# Side-chain swaps in a minibinder against an Undibacterium chemotaxis protein

The binder covered a helical surface of its target, a chemotaxis protein from Undibacterium, where nonpolar patches lay among lysine, arginine and glutamate side chains. The starting minibinder had 71 residues and met this surface with two helices. All structures and binding outcomes here are computational predictions, not measurements, and would need confirming by experiment.

Target sequence, possibly a single domain of the protein: MDLESAIGKHAEWKVKFRAAISKNQKMDIAHVGNVHICEFGTWLDGDGKKQHMHLPEFSSLVEIHKHLHQEAVKVASLINAGKYPEAEAALSGASYSEASKNMSAGVMKLKKAVQVR

Starting binder sequence: SKKEFILRLADILDMIYLIAQRIKVSAESKIAENVEDEEEKERLKERVSDEYDKMEDFLDSKHRELRKALQ

Predicted structure:
Amino acid sequence: MDLESAIGKHAEWKVKFRAAISKNQKMDIAHVGNVHICEFGTWLDGDGKKQHMHLPEFSSLVEIHKHLHQEAVKVASLINAGKYPEAEAALSGASYSEASKNMSAGVMKLKKAVQVR
Amino acid sequence: SKKEFILRLADILDMIYLIAQRIKVSAESKIAENVEDEEEKERLKERVSDEYDKMEDFLDSKHRELRKALQ
Repeated sequence: MDLESAIGKHAEWKVKFRAAISKNQKMDIAHVGNVHICEFGTWLDGDGKKQHMHLPEFSSLVEIHKHLHQEAVKVASLINAGKYPEAEAALSGASYSEASKNMSAGVMKLKKAVQVR
Repeated sequence: SKKEFILRLADILDMIYLIAQRIKVSAESKIAENVEDEEEKERLKERVSDEYDKMEDFLDSKHRELRKALQ
């Protein structure tokens, strides 16, 4: 899996949430919260784990990814409750932004660790 | 319709967001590849992050304006 592509795919979530807010549409919270069914989560459970589970950067990235899904569930829950100003605030807030930045940084750290050995 | 036009403007802002995100990742990668000094590397990464944060704040603000216009 292209690790930089994983960053982009999770960045697309912000677009999906904004579209749902703009169109007053509901999100599938079970899908949003499932760390195992997105392409990156599937890689983390399978080939990524087999190849890199020995790296502390891998373990950290698993937790960072889980946390980003937790932040996404918070946004999706607000959207489904019809609390759109609150959903906008959460999506642009420090907690979501930090989770997204940690995901990007974690991917880059794992990529560097893999390249070293 | 006016509603459709506003939604198309929001789509354009989302496209700008995705382009800006890709530029950030590319800049971070080039810094990692081409800058040897760790202090300079961290300074450059911080500047890239700061400029991206400004762009993201701008886009978030514009999305809020467009959502108010949808009422």

Each design introduced one or two swaps into the template, meaning the binder computed to be best up to that point. Swaps always refer to binder residues.

## Helix 1 around target Val15, with accompanying swaps in helix 2

The first design carried L18F, replacing a helix 1 leucine that rested against target Glu12 and Val15. The swap was strongly disfavored by the calculation. The variant could not be placed reliably on the target, so its contacts were unknown. One possibility is that the rigid aromatic ring needed more room than this site offered.

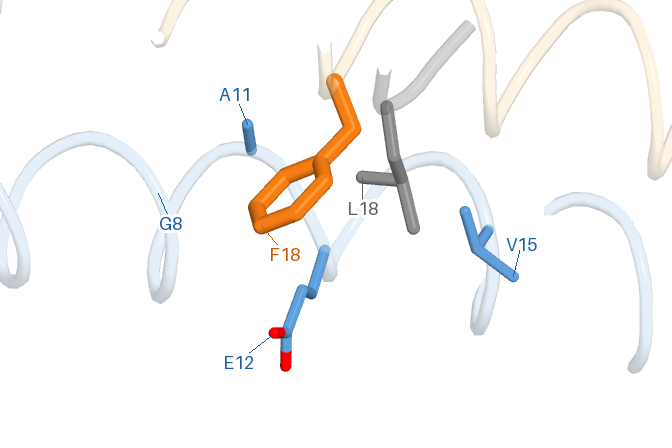
L18F is shown near target Gly8, Ala11, Glu12 and Val15, with the old side chain in gray, the new one in orange and target residues in blue. In every panel, a dashed line is a polar contact in that particular model; only those that persist from model to model count as bonds in the text.

D14M replaced an aspartate one helical turn away, which lay against target Val15. Predicted affinity was lower, and no dependable binding arrangement emerged. Although methionine might seem a natural partner for valine, the site was also close to target Arg18, which may have made a short acidic side chain the better match.

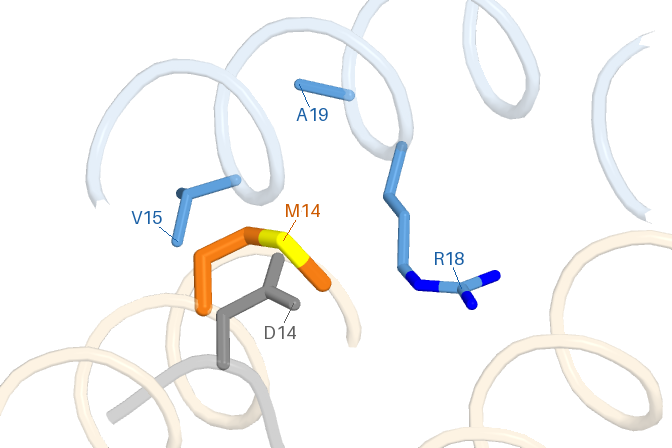
D14M is shown with target Val15, Arg18 and Ala19.

The next design combined D14P and D60P. Binder Asp14 touched target Val15, while Asp60, in helix 2, formed salt bridges with target Lys14 and Arg18 and contacted Ser92. The pair was computed to be highly unfavorable, and the position of the binder became uncertain. Proline cannot donate a backbone hydrogen bond, so distortion of either helix could have compounded the loss of charge pairing.

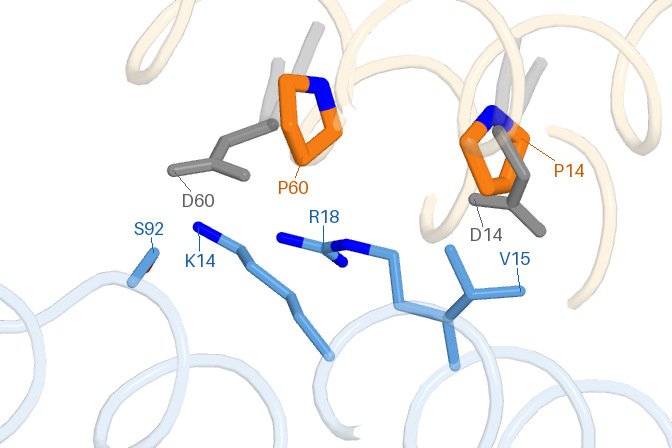
D60P and D14P are shown with target Lys14, Val15, Arg18 and Ser92, with the variant laid onto the template's pose.

D14P was also paired with S49T, changing the aspartate beside target Val15 and a helix 2 serine that only grazed target Lys101. Predicted affinity was much lower, and the complex was too uncertain to interpret. A proline within helix 1 was the more obvious chemical liability, but the effect of the threonine was not isolated.

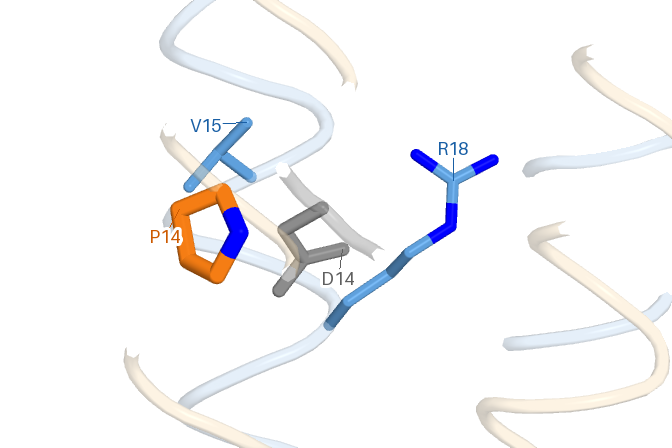
D14P is shown beside target Val15 and Arg18.

Another design joined D14E to Y17V. Binder Asp14 and Tyr17 both met target Val15, and the tyrosine also lay across target Ala11 and Lys14. The calculation strongly disfavored the combination and gave no trustworthy placement. Valine probably could not cover the surface spanned by the aromatic ring, although lengthening the acid at position 14 may also have contributed.

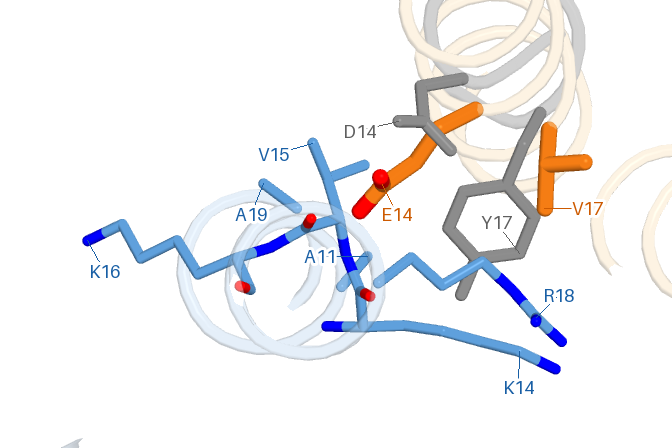
D14E and Y17V are shown overlaid on the template's pose, near target Ala11, Lys14, Val15 and Arg18.

L18I exchanged the leucine against target Glu12 and Val15 for its isomer. This swap was predicted to be deleterious, and the starting binder remained the template. No reliable contacts could be assigned. Since isoleucine keeps the size and nonpolar character of leucine but branches closer to the backbone, this result and L18F together suggested that shape mattered at position 18.

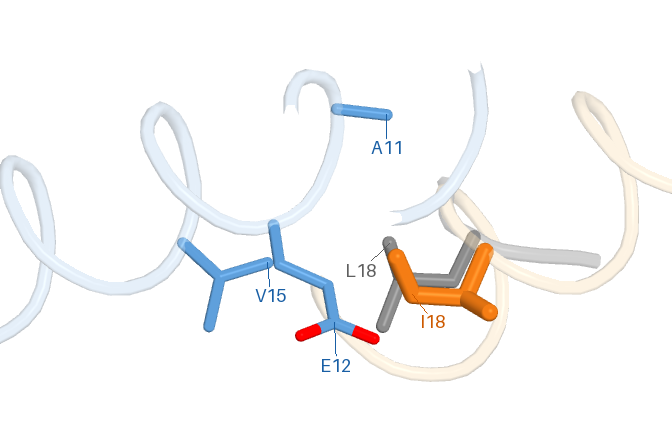
L18I is shown with target Ala11, Glu12 and Val15.

## Positions facing target Lys112 and Arg18

K41D reversed the charge of a helix 2 lysine that sat close to the similarly charged target Lys112. Predicted affinity was much higher, and the design became the template. Binder Asp41 lay against Lys112 and formed a salt bridge with it, so a likely repulsion had become an attraction. Contacts also appeared along helix 1: binder Tyr17 hydrogen-bonded to the backbone of target Ala11, binder Glu28 met target Met108, and binder Ser29 settled against target Glu4. Relieving the charge conflict may have let the whole binder sit more closely.

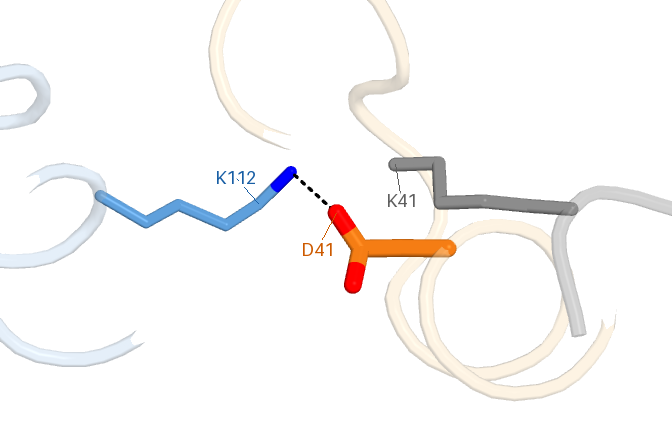
K41D is shown opposite target Lys112.

On the template containing Asp41, H63A shortened a helix 2 histidine that leaned against target Arg18. The swap was computed to be very unfavorable and left the binding arrangement unresolved. A histidine ring can offer a broad face to an arginine side chain, and the methyl group of alanine was probably a poor substitute.

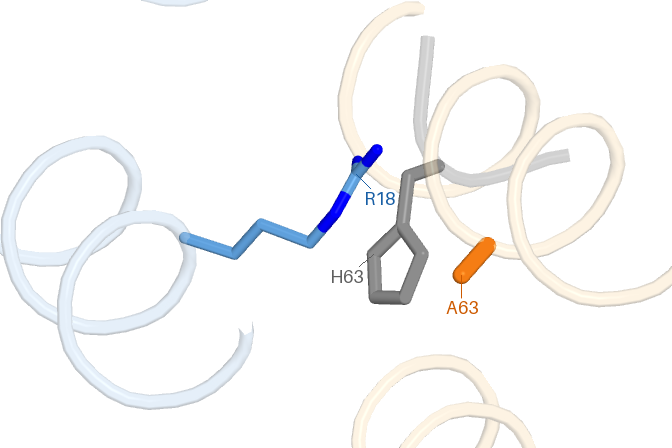
H63A is shown next to target Arg18.

D14K reversed the charge of an aspartate that, in this template, both touched target Val15 and formed a salt bridge with target Arg18. It was predicted to be strongly deleterious. The variant had no well-defined position on the target, but repulsion between the lysine and Arg18 was a plausible cause. That reading agreed with the milder penalty for uncharged methionine, although methionine had been tried on the earlier template.

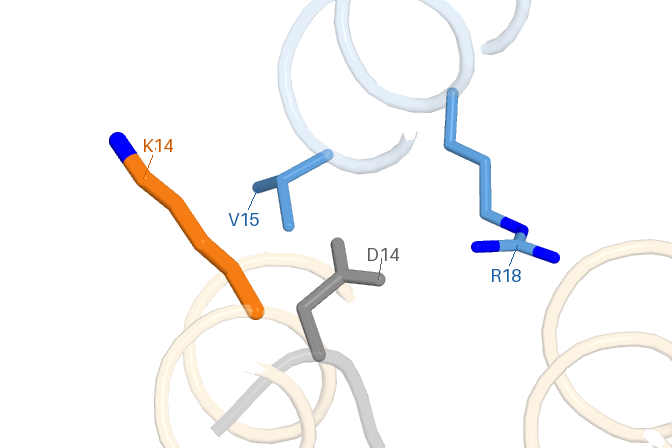
D14K is shown with target Val15 and Arg18.

## The region around target Met108 and the length of helix 2

E28L and E38D were introduced together. Binder Glu28, in helix 1, hydrogen-bonded to target Ser104 and contacted Met108, whereas Glu38, in helix 2, had no persistent partner on the target. The design was disfavored by the calculation. Leu28 still met Met108 but could not make the hydrogen bond, and Asp38 just brushed target Lys112. Elsewhere, binder Tyr17 lost its bond to the backbone of target Ala11, and binder Ala32 lost contact with Met108. The missing hydrogen bonds offered a possible explanation, though this design alone could not separate the swaps.

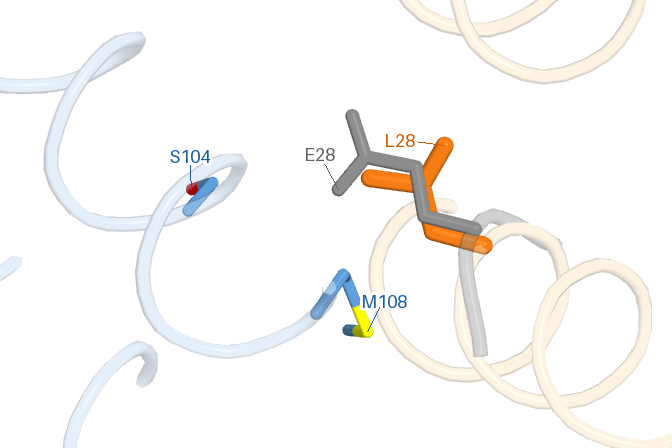
E28L is shown with target Ser104 and Met108.

D50E lengthened a helix 2 aspartate that made no lasting contact with the target. The swap was predicted to be neutral and was not retained. Glutamate likewise found no partner, as might be expected when the same charge is kept at a position away from the interface.

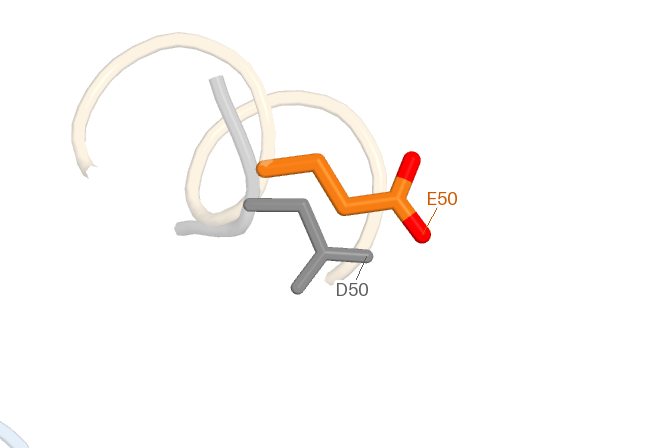
D50E is shown with no target residue near enough to be drawn.

K45M and R67F altered widely separated parts of helix 2. Binder Lys45 made only glancing contact with target Met108. Binder Arg67 lay against target Ile21, Tyr84 and Glu88, with a hydrogen bond to the Ile21 backbone and a salt bridge to Glu88. The pair was computed to be favorable, and both swaps joined K41D in the template.

Met45 nestled against target Met108, while Phe67 covered target Ile21, Tyr84 and Pro85. Binder Lys24 also gained a hydrogen bond to target Ser104, and binder Leu70 regained contact with target Ser22. Better nonpolar packing apparently outweighed the loss of the arginine's polar interactions, but neither swap was tried alone, so the gain could be assigned only to the pair.

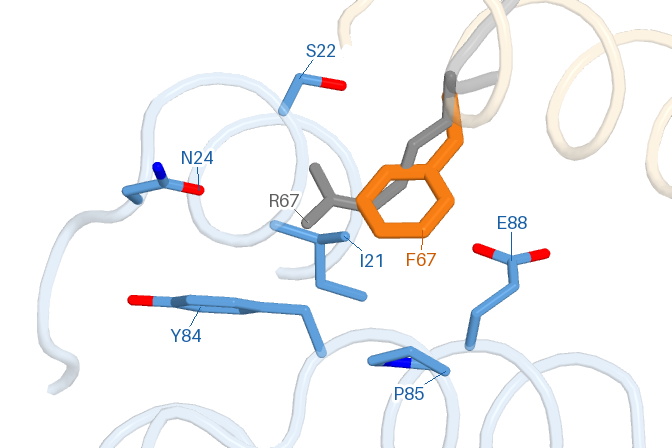
R67F is shown among target Ile21, Tyr84, Pro85 and Glu88.

E38D was then made alone, at a glutamate that lightly touched target Lys112 in the new template. Predicted affinity was essentially unchanged, and the template was kept. Asp38 formed a salt bridge with Lys112, while the bond between binder Lys24 and target Ser104 disappeared. These changes may have offset each other, or Lys112 may have had little more to offer once paired with binder Asp41.

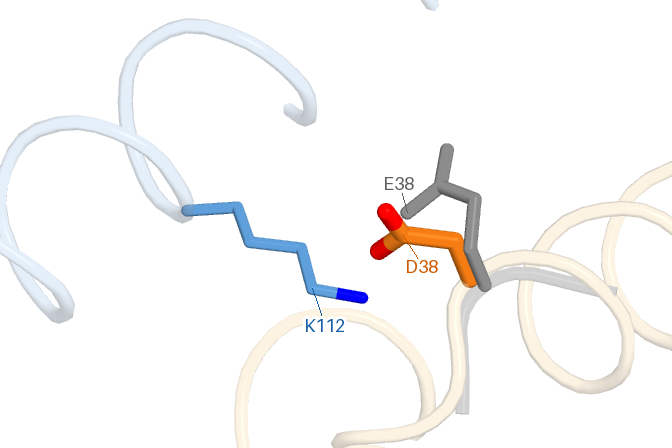
E38D is shown near target Lys112.

E28L was also made alone, replacing the glutamate that bonded to target Ser104 and lay against Met108. The calculation disfavored it. Leucine preserved the Met108 contact, but neither position 28 nor binder Lys24 now bonded to Ser104. Binder Glu56 also lost its salt bridge to target Lys14, although binder Phe67 gained contact with target Glu88. Position 28 appeared to need a polar tip as well as a carbon stem, and E28L probably accounted for the earlier result of pairing it with E38D.

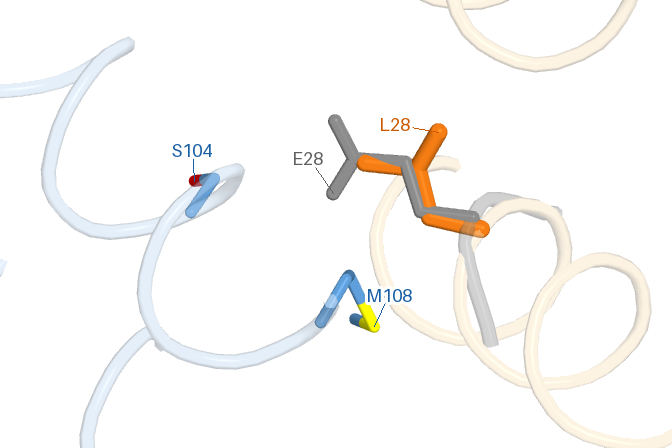
E28L is shown beside target Ser104 and Met108.

## Contacts around target Ala11, Lys101, Ser104 and Arg18

L18V and Q21F changed adjacent turns of helix 1, where Leu18 met target Glu12 and Val15 and Gln21 met target Ala11. Predicted affinity was far lower. Phe21 reached target Ile7 as well as Ala11, but Val18 scarcely reached the leucine's former partners. Binder Tyr17 lost contact with Val15, and binder Glu33 lost a backbone hydrogen bond to target Gln115. Shrinking one side chain while enlarging its neighbor may have unsettled the helix. The result was consistent with a preference for leucine at position 18, without isolating it.

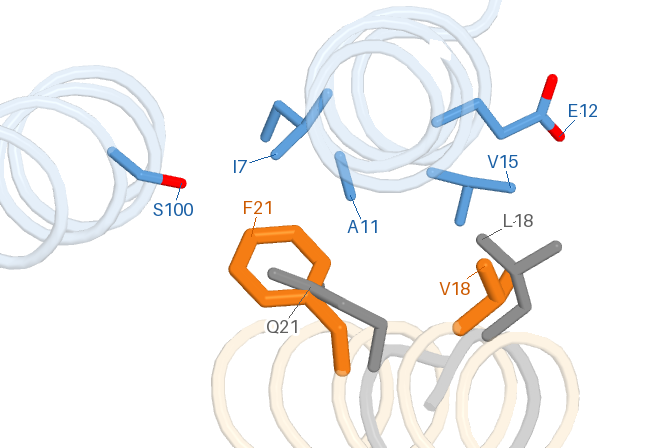
Q21F and L18V are shown with target Ile7, Ala11, Glu12, Val15 and Ser100.

D53F put an aromatic ring in place of a helix 2 aspartate that formed a salt bridge with target Lys101. The swap was predicted to be deleterious. Phe53 rested against the lysine, and binder Arg64 gained a salt bridge to target Glu88. Nonpolar contact with Lys101 seemed to be worth less than the charge pair it replaced.

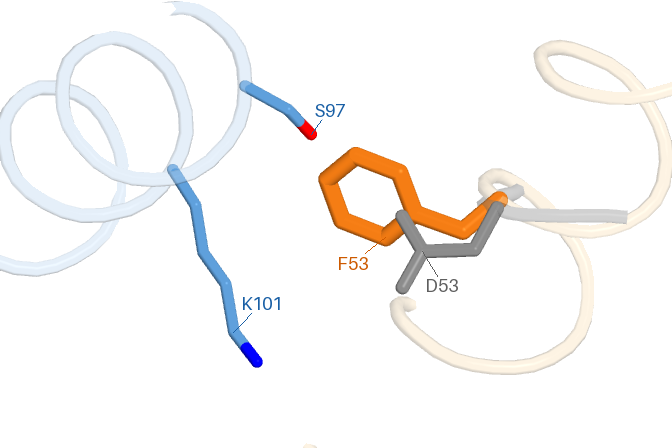
D53F is shown with target Ser97 and Lys101.

E28L was next combined with H63A, changing the glutamate at target Ser104 and Met108 and the histidine at target Arg18. This design was strongly disfavored by the calculation. Leu28 still touched Met108 and Ala63 still touched Arg18, but the bonds to Ser104 from binder positions 24 and 28 were gone. So were the contact of binder Tyr17 with target Val15 and the backbone bond of binder Glu33 to target Gln115. Each swap had been computed to be unfavorable alone, and merely staying in touch with the same partners did not appear to replace the original chemistry.

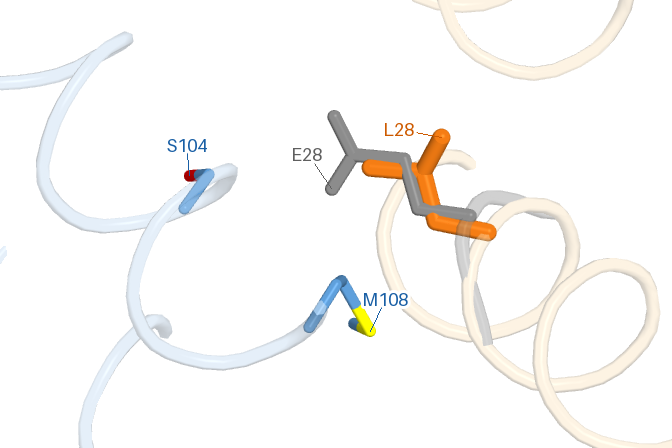
The E28L swap is shown facing target Ser104 and Met108.

## The helix ends flanking the binder's loop

E42D shortened a glutamate early in helix 2 that had no consistent contact with the target. Its computed effect was neutral, and it was not carried forward. Asp42 also stayed clear of the target. Although it was next in sequence to Asp41, neighboring side chains in a helix point in different directions, which probably explained its lack of a partner.

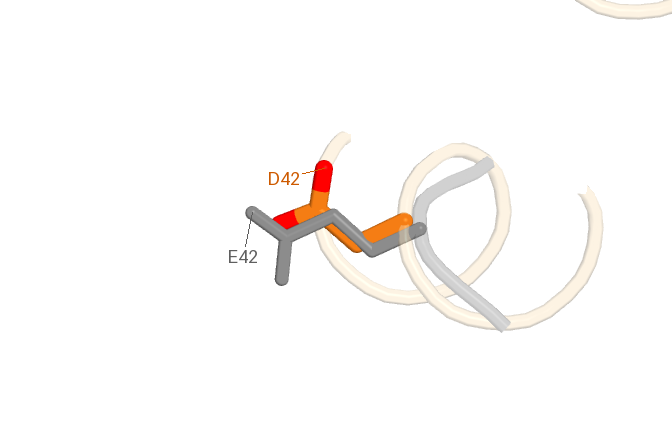
E42D is shown without target residues, as none was close enough to draw.

A32T was paired with S49R. Binder Ala32, late in helix 1, made a backbone hydrogen bond to target Gln115, and binder Ser49 skimmed target Lys101. Predicted affinity stayed about the same, so the template was unchanged. Thr32 kept the backbone bond and added contact with target Lys112, while Arg49 made only faint contact with target Ala105 and Met108. Binder Lys24 lost its bond to target Ser104, and binder Glu33 and Val35 lost backbone bonds to target Gln115 and Lys112, respectively. The gains and losses may have roughly cancelled.

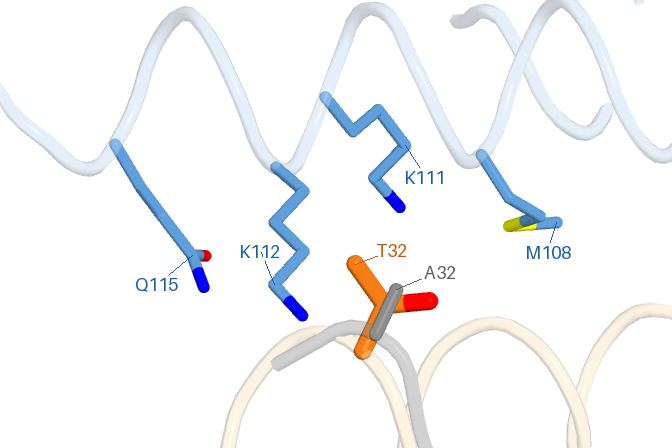
A32T is shown with target Met108, Lys111, Lys112 and Gln115.

## The whole interface

The best design carried K41D, K45M and R67F. Its predicted affinity was much higher than that of the starting binder, and its interface was modelled with confidence.

Final binder sequence: SKKEFILRLADILDMIYLIAQRIKVSAESKIAENVEDEEEDERLMERVSDEYDKMEDFLDSKHRELFKALQ

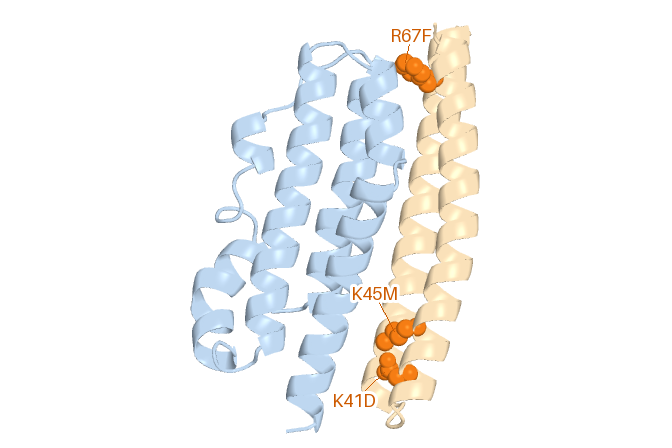
The whole final complex is shown with the target in pale blue, the binder in pale orange and the side chains that differ from the start as orange spheres.

The predictions favored a binder that met the target's basic residues with acids along helix 2. Binder Asp41 paired with target Lys112, Asp53 with target Lys101, Glu56 with target Lys14, and Asp60 with target Lys14 and Arg18. Single swaps supported this preference at positions 41 and 53, while the case for 56 and 60 rested mainly on modelled contacts. Nonpolar side chains were favored, as a pair, where the target itself was nonpolar: binder Met45 at target Met108, and binder Phe67 at target Ile21, Tyr84 and Pro85.

Around target Ala11, Val15 and Arg18, the calculation favored keeping a short acid at binder position 14, leucine at 18, histidine at 63 and, less certainly, tyrosine at 17. At binder position 28 it preferred glutamate, which could both bond to target Ser104 and lie against Met108. Conservative swaps at binder positions 38, 42 and 50, and the paired swaps at 32 and 49, made little predicted difference. The predictions argued against placing lysine opposite the target's basic residues, trading the polar contacts at 28 or 53 for nonpolar ones, reshaping the side chain at 18, and putting proline into the contacting helices.